# Side-chain replacements in an antibody against a Streptomyces DUF2690 protein

The target is a DUF2690 domain-containing protein from Streptomyces.

Target sequence (residues named without a prefix): MAVHRLPRLLAGTLAVLALGVTAPAEASTQAAAAPACKGASCNGKNPNTTGCDKDAVTPAGAVARSAGGGPAVQMRYSKKCNAVWARFESAANSSWRGKLEIKNGKPYVFHASPNYPAYTKMVNAGLATRPCVEHYDGAGGSWACTEKWY

Starting antibody Fv (heavy chain H: and light chain L:, each numbered sequentially): VH: QVQLQQSGPRLVRPSQTLSLTCAISGDSVSTEGAKWSWIRQSPSRGLEWLGRTYLNGKWKNDYAVSVKSRITVNPDTSRNQFTLQLNSVTPEDTALYYCARGGLDKLEGPKFRNYWGQGTLVTVSS VL: QSALTQPASVSGSPGQSITISCTGTSSDDVDINLASWYQQHPDKAPKVLLYEVSKRPSGVSSRFSGSKSGNTASLTISGLQAEDQADYHCSSFDVDNIRVFGGGTKLTVL

In silico complex, binder last:
Amino acid sequence: MAVHRLPRLLAGTLAVLALGVTAPAEASTQAAAAPACKGASCNGKNPNTTGCDKDAVTPAGAVARSAGGGPAVQMRYSKKCNAVWARFESAANSSWRGKLEIKNGKPYVFHASPNYPAYTKMVNAGLATRPCVEHYDGAGGSWACTEKWY
Amino acid sequence: QVQLQQSGPRLVRPSQTLSLTCAISGDSVSTEGAKWSWIRQSPSRGLEWLGRTYLNGKWKNDYAVSVKSRITVNPDTSRNQFTLQLNSVTPEDTALYYCARGGLDKLEGPKFRNYWGQGTLVTVSS
Amino acid sequence: QSALTQPASVSGSPGQSITISCTGTSSDDVDINLASWYQQHPDKAPKVLLYEVSKRPSGVSSRFSGSKSGNTASLTISGLQAEDQADYHCSSFDVDNIRVFGGGTKLTVL
Repeated sequence: MAVHRLPRLLAGTLAVLALGVTAPAEASTQAAAAPACKGASCNGKNPNTTGCDKDAVTPAGAVARSAGGGPAVQMRYSKKCNAVWARFESAANSSWRGKLEIKNGKPYVFHASPNYPAYTKMVNAGLATRPCVEHYDGAGGSWACTEKWY
Repeated sequence: QVQLQQSGPRLVRPSQTLSLTCAISGDSVSTEGAKWSWIRQSPSRGLEWLGRTYLNGKWKNDYAVSVKSRITVNPDTSRNQFTLQLNSVTPEDTALYYCARGGLDKLEGPKFRNYWGQGTLVTVSS
Repeated sequence: QSALTQPASVSGSPGQSITISCTGTSSDDVDINLASWYQQHPDKAPKVLLYEVSKRPSGVSSRFSGSKSGNTASLTISGLQAEDQADYHCSSFDVDNIRVFGGGTKLTVL
């Protein structure tokens, strides 16, 4: 579904020059190497401010849709952060709610936003989770969840 | 125009089952997205939502935690009605009982509709 | 009802605006973004005034408006009239779509 590839730059292969001689402090290499959080340390953190969303994919089948149509809720997975969260695939009016269901845990529930694809905070990818969506009216909604846990 | 007409006994003895019926005219109990609910009202507890039945792909129910072990709400598509059964009643179940229809009207577009029955005062007493 | 708290009574004179508050005891239990308001005259069934905080069903006067701030929903009645004297109930849903009601507010028009 989502394919992200980084083109390789053939710059500085003979960084014999750039190596050792001109390399300043090691801060730049350290910033590039470490994720902001991993697994359980991502619990409750924002996938955007942590950067975990940068390598996120939607596992096959991890998309919830209502029987009557409407916006879908994806479960997103960052391998780098070993974390998952739920995200609307598009902006939608706030009468739509999504959730990330956590097996044997309290779900993260959130409303759609007309201005951006809304999303939840993260949870450890080691937990069994699944996405759900509903359309609320004044008499309540009805959750549609994926059959599979991820 | 949707109308909800309630029927059922007004006096029930403790430990028996309270059964009420809500007949629907001007709509179908099978209307996709319509939520068919029971609510009760007493001086001590105010309005109390009990539960609902509705069709969303398949028939579903939601029940208030306080009555979940004792309540059943069923559609009856052949008679175009829905029912409340509340088992093992006590005097604390004495209340004015309402049925109600809520939800969007798919046939007329996404308009919210909310209709209530006339109410049935049920007394639970020896 | 501990999940939604309303004042027991409010009063106002004809022509004034009044506001009735409805506060959730925990944002994790009840979603105030789904708040609804019902008007109930004596011996009559409740009638929905607002749903989803501020949406008015067809046929409800624009004198009834709704807002929220934090975990509190508010019903405002402008241009108060004698027929507005009634009980007002707020309501919303939890994450499992179980509806809850507040304790109700009796509005007296002086």

All structures and binding effects described here are computed, not measured.

## 1. L:Glu52 to Val

Changing L:Glu52 to Val in CDR-L2 is expected to give a stronger binder, which becomes the running best. Glutamate hydrogen-bonds to Ser95 and rests against Tyr136. Valine gives up the bond but touches both Tyr136 and Asp137. Removing a negative charge near Asp137 may help, provided the new side chain fits.

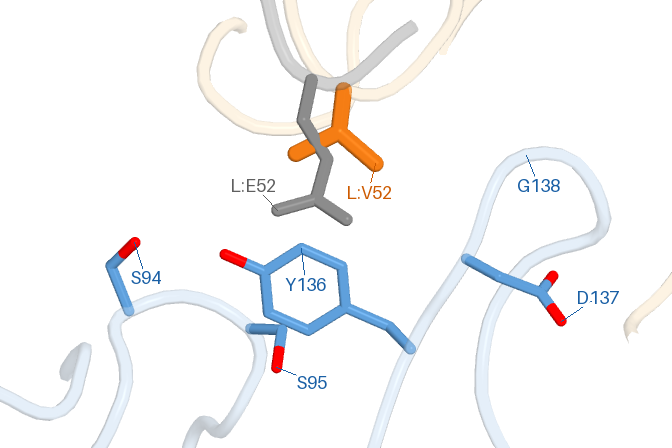
L:Glu52 to Val near Ser95, Tyr136 and Asp137, with the old side chain gray, the new one orange and target residues blue. Here and below, any dashes link polar atoms that lie close in one sampled model; the description keeps to bonds found in a majority of the models.

## 2. H:Arg113 to Lys

With H:Arg113 to Lys in CDR-H3, a much weaker binder is expected. The arginine has no lasting target contact, yet the variant cannot be placed reliably on the target. Since the charge is conserved, arginine's shape or hydrogen bonding may support the loop itself.

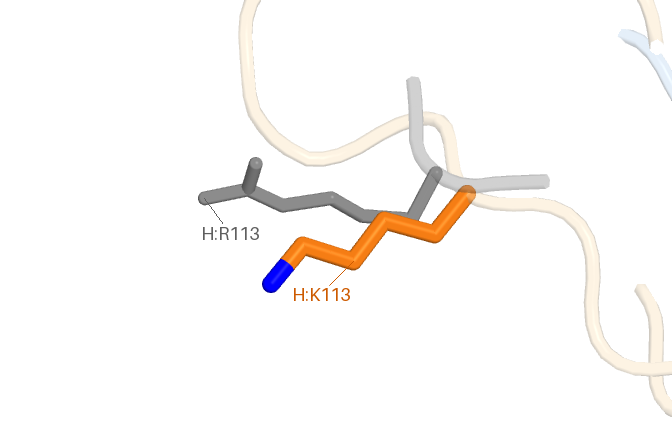
H:Arg113 to Lys, with no target residue near enough to draw.

## 3. H:Phe112 to Tyr

The CDR-H3 variant H:Phe112 to Tyr is expected to be a much weaker binder. Phenylalanine lies against Asp137, Gly138 and Ala139, whereas tyrosine misses Asp137. The antibody shifts, separating L:Val52 from Tyr136 and Asp137 and breaking the H:Lys60 bond to Ser142. In this sequence background, the added hydroxyl seems hard to accommodate.

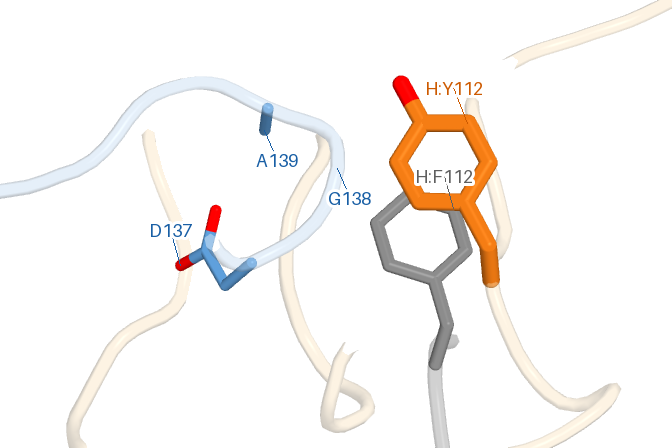
H:Phe112 to Tyr beside Asp137, Gly138 and Ala139.

## 4. H:Phe112 to Ile

H:Phe112 to Ile is also expected to make a much weaker binder. No dependable bound arrangement emerges. Isoleucine is hydrophobic too, but its branched shape probably cannot stand in for a flat ring against Asp137 through Ala139.

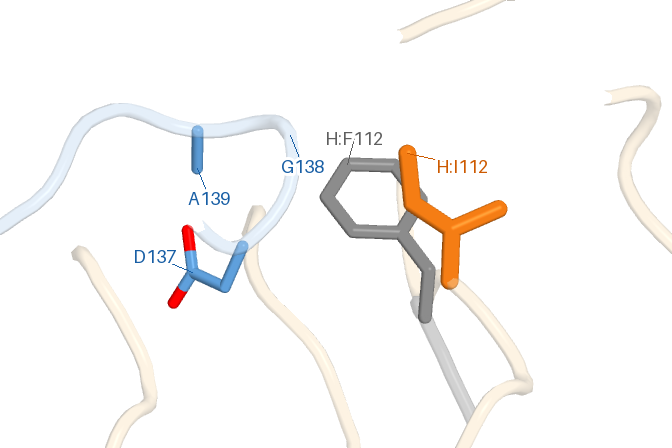
H:Phe112 to Ile beside Asp137, Gly138 and Ala139.

## 5. H:Gly109 to Lys

H:Gly109 to Lys in CDR-H3 is expected to yield a stronger binder and is carried forward. Neither residue keeps contact with the target. Elsewhere, L:Leu34 and L:Asn97 engage Arg97, while H:Lys35 trades its Asp137 salt bridge and Gly140 backbone bond for contact with Gly141. H:Lys60 loses its bond to Ser142. The benefit may be indirect, and the contacts do not settle its cause.

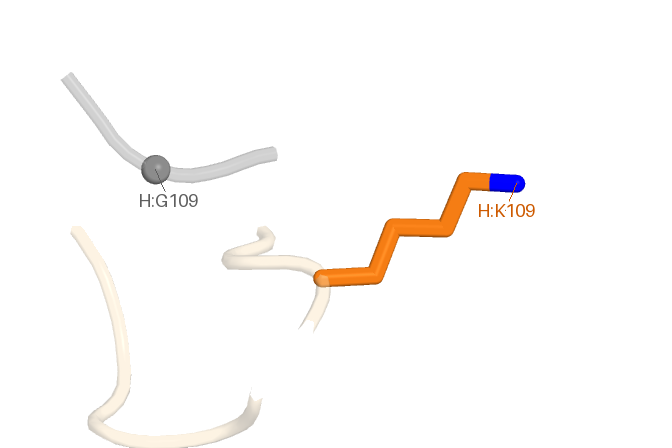
H:Gly109 to Lys, with the earlier binder overlaid on the new pose and no target residue close enough to draw.

## 6. L:Phe93 to Val

The replacement L:Phe93 to Val in CDR-L3 is expected to produce a weaker binder. The ring covers Gly138, Ala139 and Gly140, while valine reaches only Tyr136. H:Lys35 regains its Asp137 salt bridge, but H:Arg52 loses its bond to the Ala139 backbone. Glycine-rich loops expose their backbone, which a broad ring probably covers better.

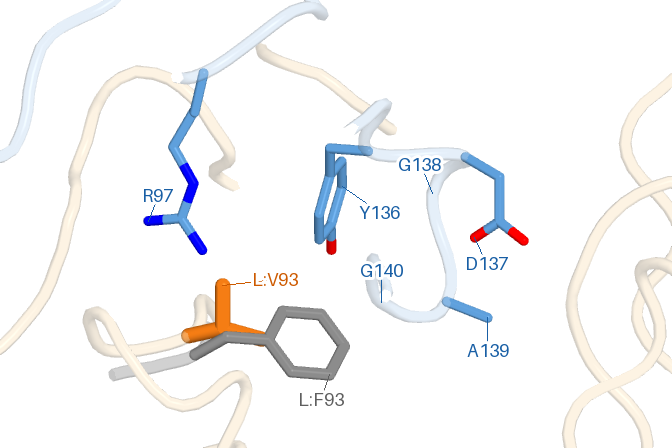
L:Phe93 to Val near Arg97 and Tyr136 through Gly140.

## 7. H:Tyr54 to Asp, H:Leu104 to Lys, L:Lys55 to Leu, L:Asn97 to His

Together, H:Tyr54 to Asp, H:Leu104 to Lys, L:Lys55 to Leu and L:Asn97 to His are expected to give a much weaker binder. In the running best, H:Tyr54 hydrogen-bonds to Ser142, L:Lys55 to Ser95, and L:Asn97 to Arg97, Glu134 and Gly141, while H:Leu104 only grazes Asp137. The variant's placement is uncertain. Disrupted hydrogen bonding is plausible, but no single replacement can be blamed.

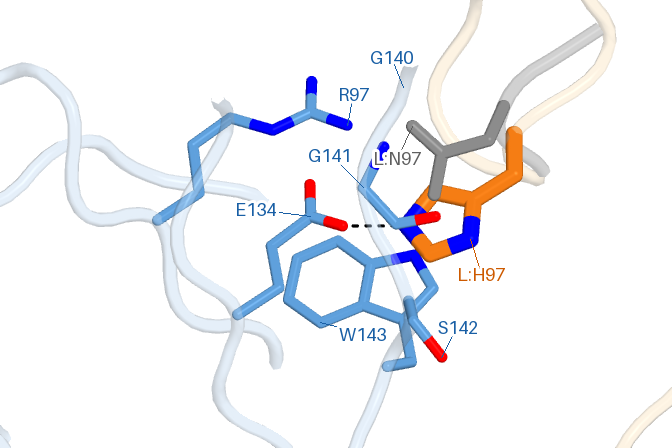
L:Asn97 to His near Arg97, Glu134 and Gly141.

## 8. L:Lys55 to Pro

With L:Lys55 to Pro in CDR-L2, the variant is expected to be a much weaker binder. Lysine hydrogen-bonds to Ser95, whereas proline makes no persistent contact and may also distort the loop. New packing of H:Leu104 with Asp137 and L:Asp31 with His111 apparently cannot compensate.

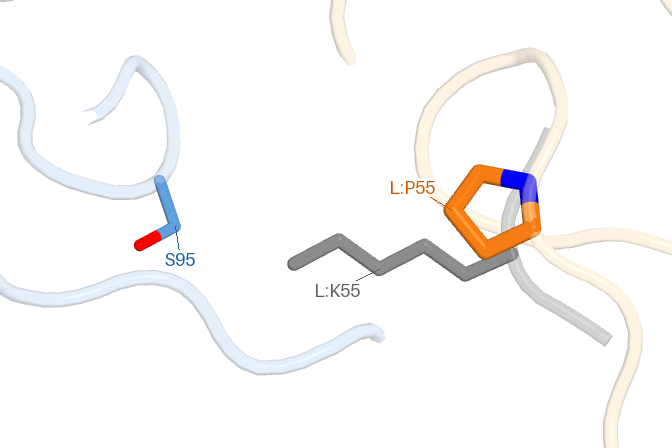
L:Lys55 to Pro beside Ser95.

## 9. H:Arg52 to Pro, H:Tyr54 to Phe, H:Phe112 to Asp, L:Asp31 to Gly

Combining H:Arg52 to Pro, H:Tyr54 to Phe, H:Phe112 to Asp and L:Asp31 to Gly is expected to make a much weaker binder. No credible complex is predicted. CDR-H2 loses the groups that bond to Ser142 and the Ala139 and Gly141 backbone, and CDR-L1 loses the charge that pairs with Arg97. An acid also replaces the ring beside Asp137. Any of these could contribute.

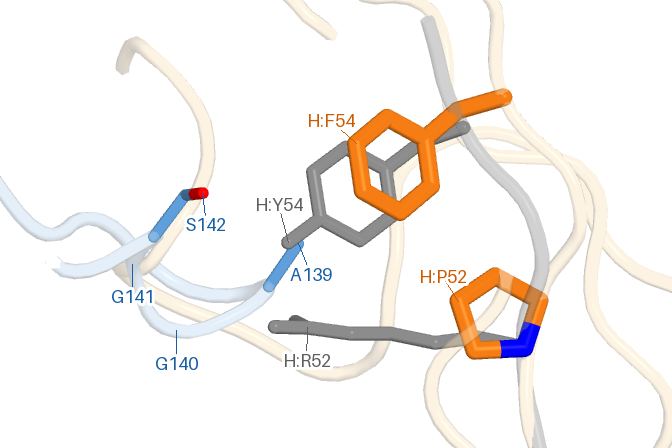
H:Arg52 to Pro and H:Tyr54 to Phe, overlaid on the earlier pose near Ala139 through Ser142.

## 10. L:Val52 to Leu

L:Val52 to Leu is expected to leave a much weaker binder. Leucine keeps the Tyr136 contact but not the one with Asp137. H:Phe112 also parts from Asp137, and L:Lys55 from Ser95. The site seems to suit valine's compact shape, so hydrophobicity alone is not enough.

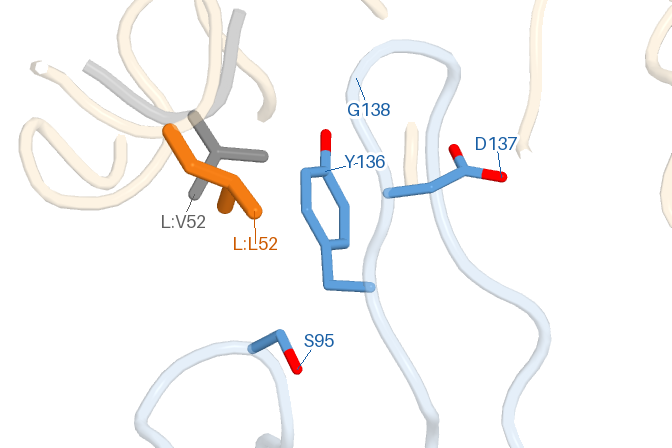
L:Val52 to Leu near Ser95, Tyr136 and Asp137.

## 11. L:Phe93 to Ser

The variant L:Phe93 to Ser is expected to be a weaker binder. Serine touches and hydrogen-bonds to Tyr136 but leaves Gly138 through Gly140. As with valine, the H:Lys35 salt bridge to Asp137 returns, suggesting that these polar gains are worth less than the ring.

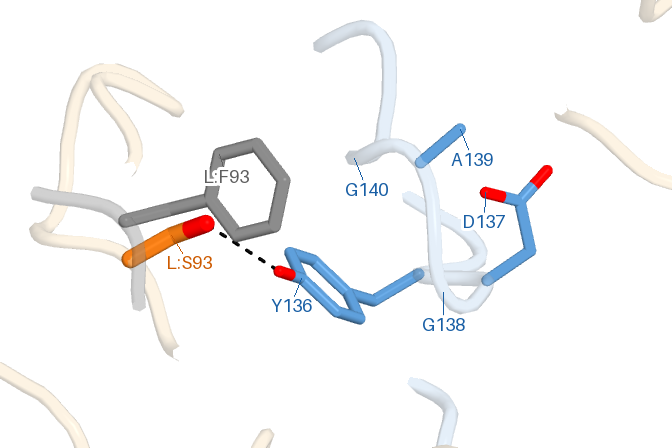
L:Phe93 to Ser beside Tyr136 through Gly140.

## 12. L:Asn33 to Asp, L:Leu34 to Val, L:Val52 to Glu, L:Phe93 to Val

From L:Asn33 to Asp, L:Leu34 to Val, L:Val52 to Glu and L:Phe93 to Val, a much weaker binder is expected. In CDR-L1, L:Asp33 lacks the hydrogen bond to His111, and the shorter L:Val34 no longer reaches Arg97. L:Glu52 exchanges Asp137 for Ser95, and L:Val93 touches only Tyr136. The last two were each disfavored in earlier comparisons, so the CDR-L1 share is unknown.

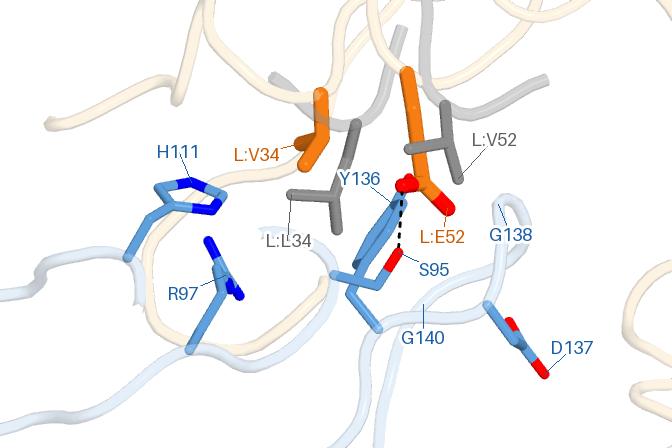
L:Val52 to Glu and L:Leu34 to Val near Ser95, Arg97, Tyr136 and Asp137.

## 13. L:Asn97 to Phe

Changing L:Asn97 to Phe in CDR-L3 is expected to give a much weaker binder. Asparagine's amide, both a donor and an acceptor, bonds to Arg97, Glu134 and the Gly141 backbone. Phenylalanine is bulkier and cannot form these bonds, which may explain why no reliable pose is found.

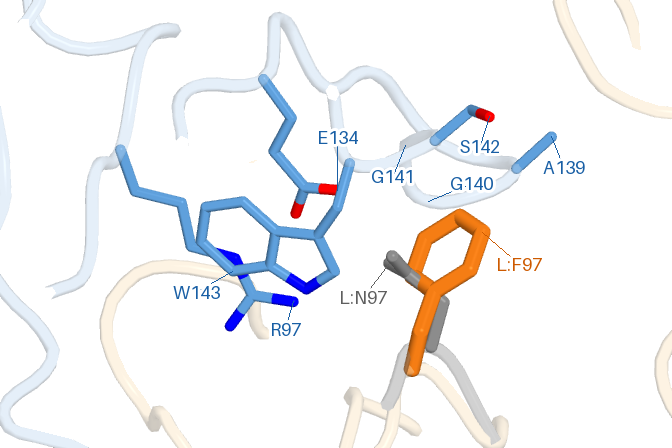
L:Asn97 to Phe, overlaid on the earlier pose near Arg97, Glu134 and Gly141.

## 14. L:Arg99 to Ser

The CDR-L3 variant L:Arg99 to Ser is expected to be a much weaker binder. Arginine hydrogen-bonds to the Gly138 backbone, and serine appears too short to reach the target. H:Leu104 gains contact with Asp137, seemingly a poor exchange.

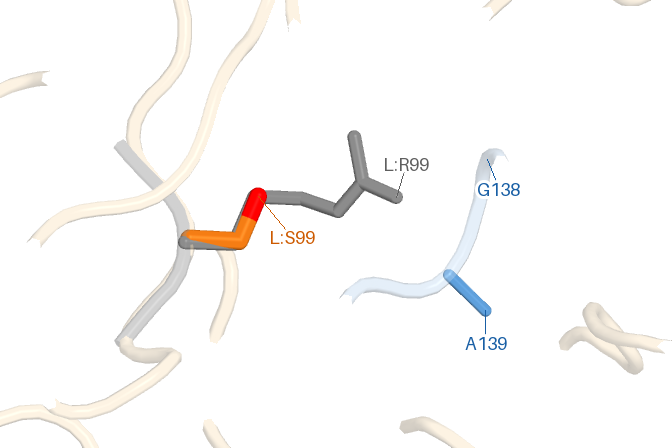
L:Arg99 to Ser near Gly138 and Ala139.

## 15. H:Asn56 to Lys, H:Gly102 to Ala, L:Asn33 to Gly, L:Val95 to Asp

With H:Asn56 to Lys, H:Gly102 to Ala, L:Asn33 to Gly and L:Val95 to Asp, a much weaker binder is expected. Beforehand, H:Asn56 bonds to Ser142 and L:Asn33 to His111, H:Gly102 brushes Ala139, and L:Val95 sits against Pro107 and Val109. A charge on that nonpolar patch could be costly, but the variant has no trustworthy pose and the effects cannot be separated.

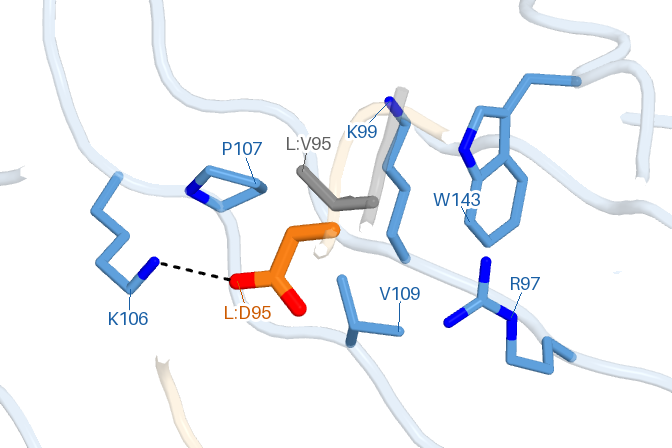
L:Val95 to Asp near Pro107, Val109 and Trp143.

## 16. H:Pro110 to Leu, H:Phe112 to Tyr, L:Asn33 to His, L:Asp94 to Thr

The variant with H:Pro110 to Leu, H:Phe112 to Tyr, L:Asn33 to His and L:Asp94 to Thr is expected to be a stronger binder and becomes the running best. H:Tyr112 preserves the ring's contacts with Asp137 through Ala139 and adds a hydrogen bond to the Gly138 backbone. L:His33 still bonds to His111, L:Thr94 keeps a backbone bond to Arg97, and H:Leu110, like the proline, makes no sustained contact.

Tyrosine alone fared badly in variant 3, so context evidently matters. Removing the nearby proline, or having H:Lys109, might let CDR-H3 accommodate it, but no replacement can be credited individually.

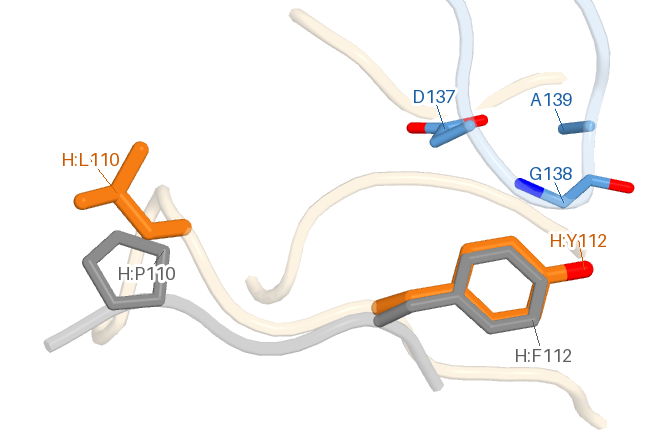
H:Phe112 to Tyr and H:Pro110 to Leu, shown with Asp137, Gly138 and Ala139.

## 17. L:Tyr51 to His

The framework replacement L:Tyr51 to His is expected to give a comparable binder, so the running best is unchanged. Tyrosine leans on Asp137 and Gly138. Histidine loses Asp137 but still touches Gly138 and hydrogen-bonds to its backbone, perhaps an even trade.

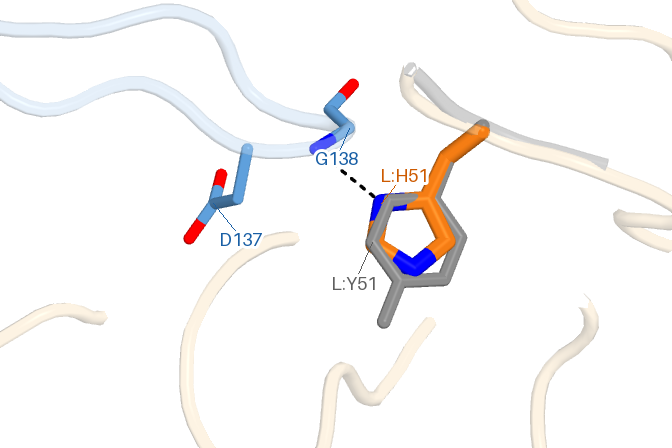
L:Tyr51 to His beside Asp137 and Gly138.

## The final design and what the predictions favor

Variant 16 is the overall best and is expected to be a much stronger binder than the start. It carries L:Glu52 to Val, H:Gly109 to Lys, H:Pro110 to Leu, H:Phe112 to Tyr, L:Asn33 to His and L:Asp94 to Thr.

Final sequence: VH: QVQLQQSGPRLVRPSQTLSLTCAISGDSVSTEGAKWSWIRQSPSRGLEWLGRTYLNGKWKNDYAVSVKSRITVNPDTSRNQFTLQLNSVTPEDTALYYCARGGLDKLEKLKYRNYWGQGTLVTVSS VL: QSALTQPASVSGSPGQSITISCTGTSSDDVDIHLASWYQQHPDKAPKVLLYVVSKRPSGVSSRFSGSKSGNTASLTISGLQAEDQADYHCSSFTVDNIRVFGGGTKLTVL

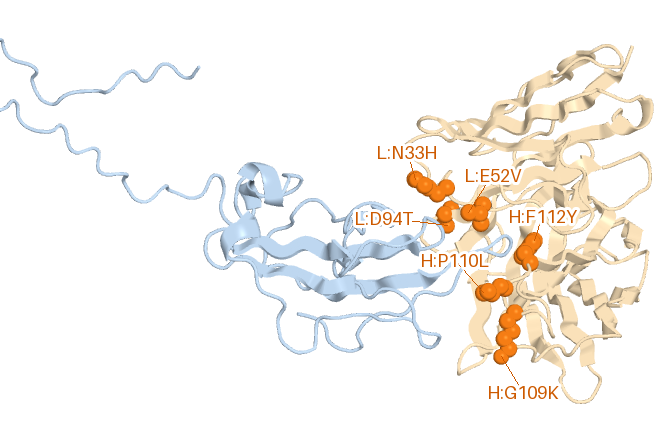
The final complex, with the target pale blue, the binder pale orange and side chains that differ from the start as orange spheres.

The predictions favor surrounding the target loop from Tyr136 to Ser142 with rings and hydrogen-bond donors. Aromatic side chains at H:112 and L:93 cover it, L:Arg99 and H:Arg52 bond to its backbone, and compact L:Val52 fits beside Tyr136 and Asp137. H:Tyr54 and H:Asn56 bond to Ser142, although they and H:Arg52 were replaced only in combinations. L:51 accepts tyrosine or histidine.

Beyond this loop, the predictions favor a small amide at L:97 between Arg97 and Glu134, and lysine at L:55 for Ser95. Less directly tested are the acid at L:31 for Arg97, a hydrogen-bonding residue at L:33 for His111, and the nonpolar L:Leu34 and L:Val95.

They disfavor removing the rings at H:112 or L:93, glutamate or leucine at L:52, proline at L:55, a bulky nonpolar group at L:97 and a short side chain at L:99. They also favor keeping H:Arg113, where even lysine is costly despite the lack of direct target contact.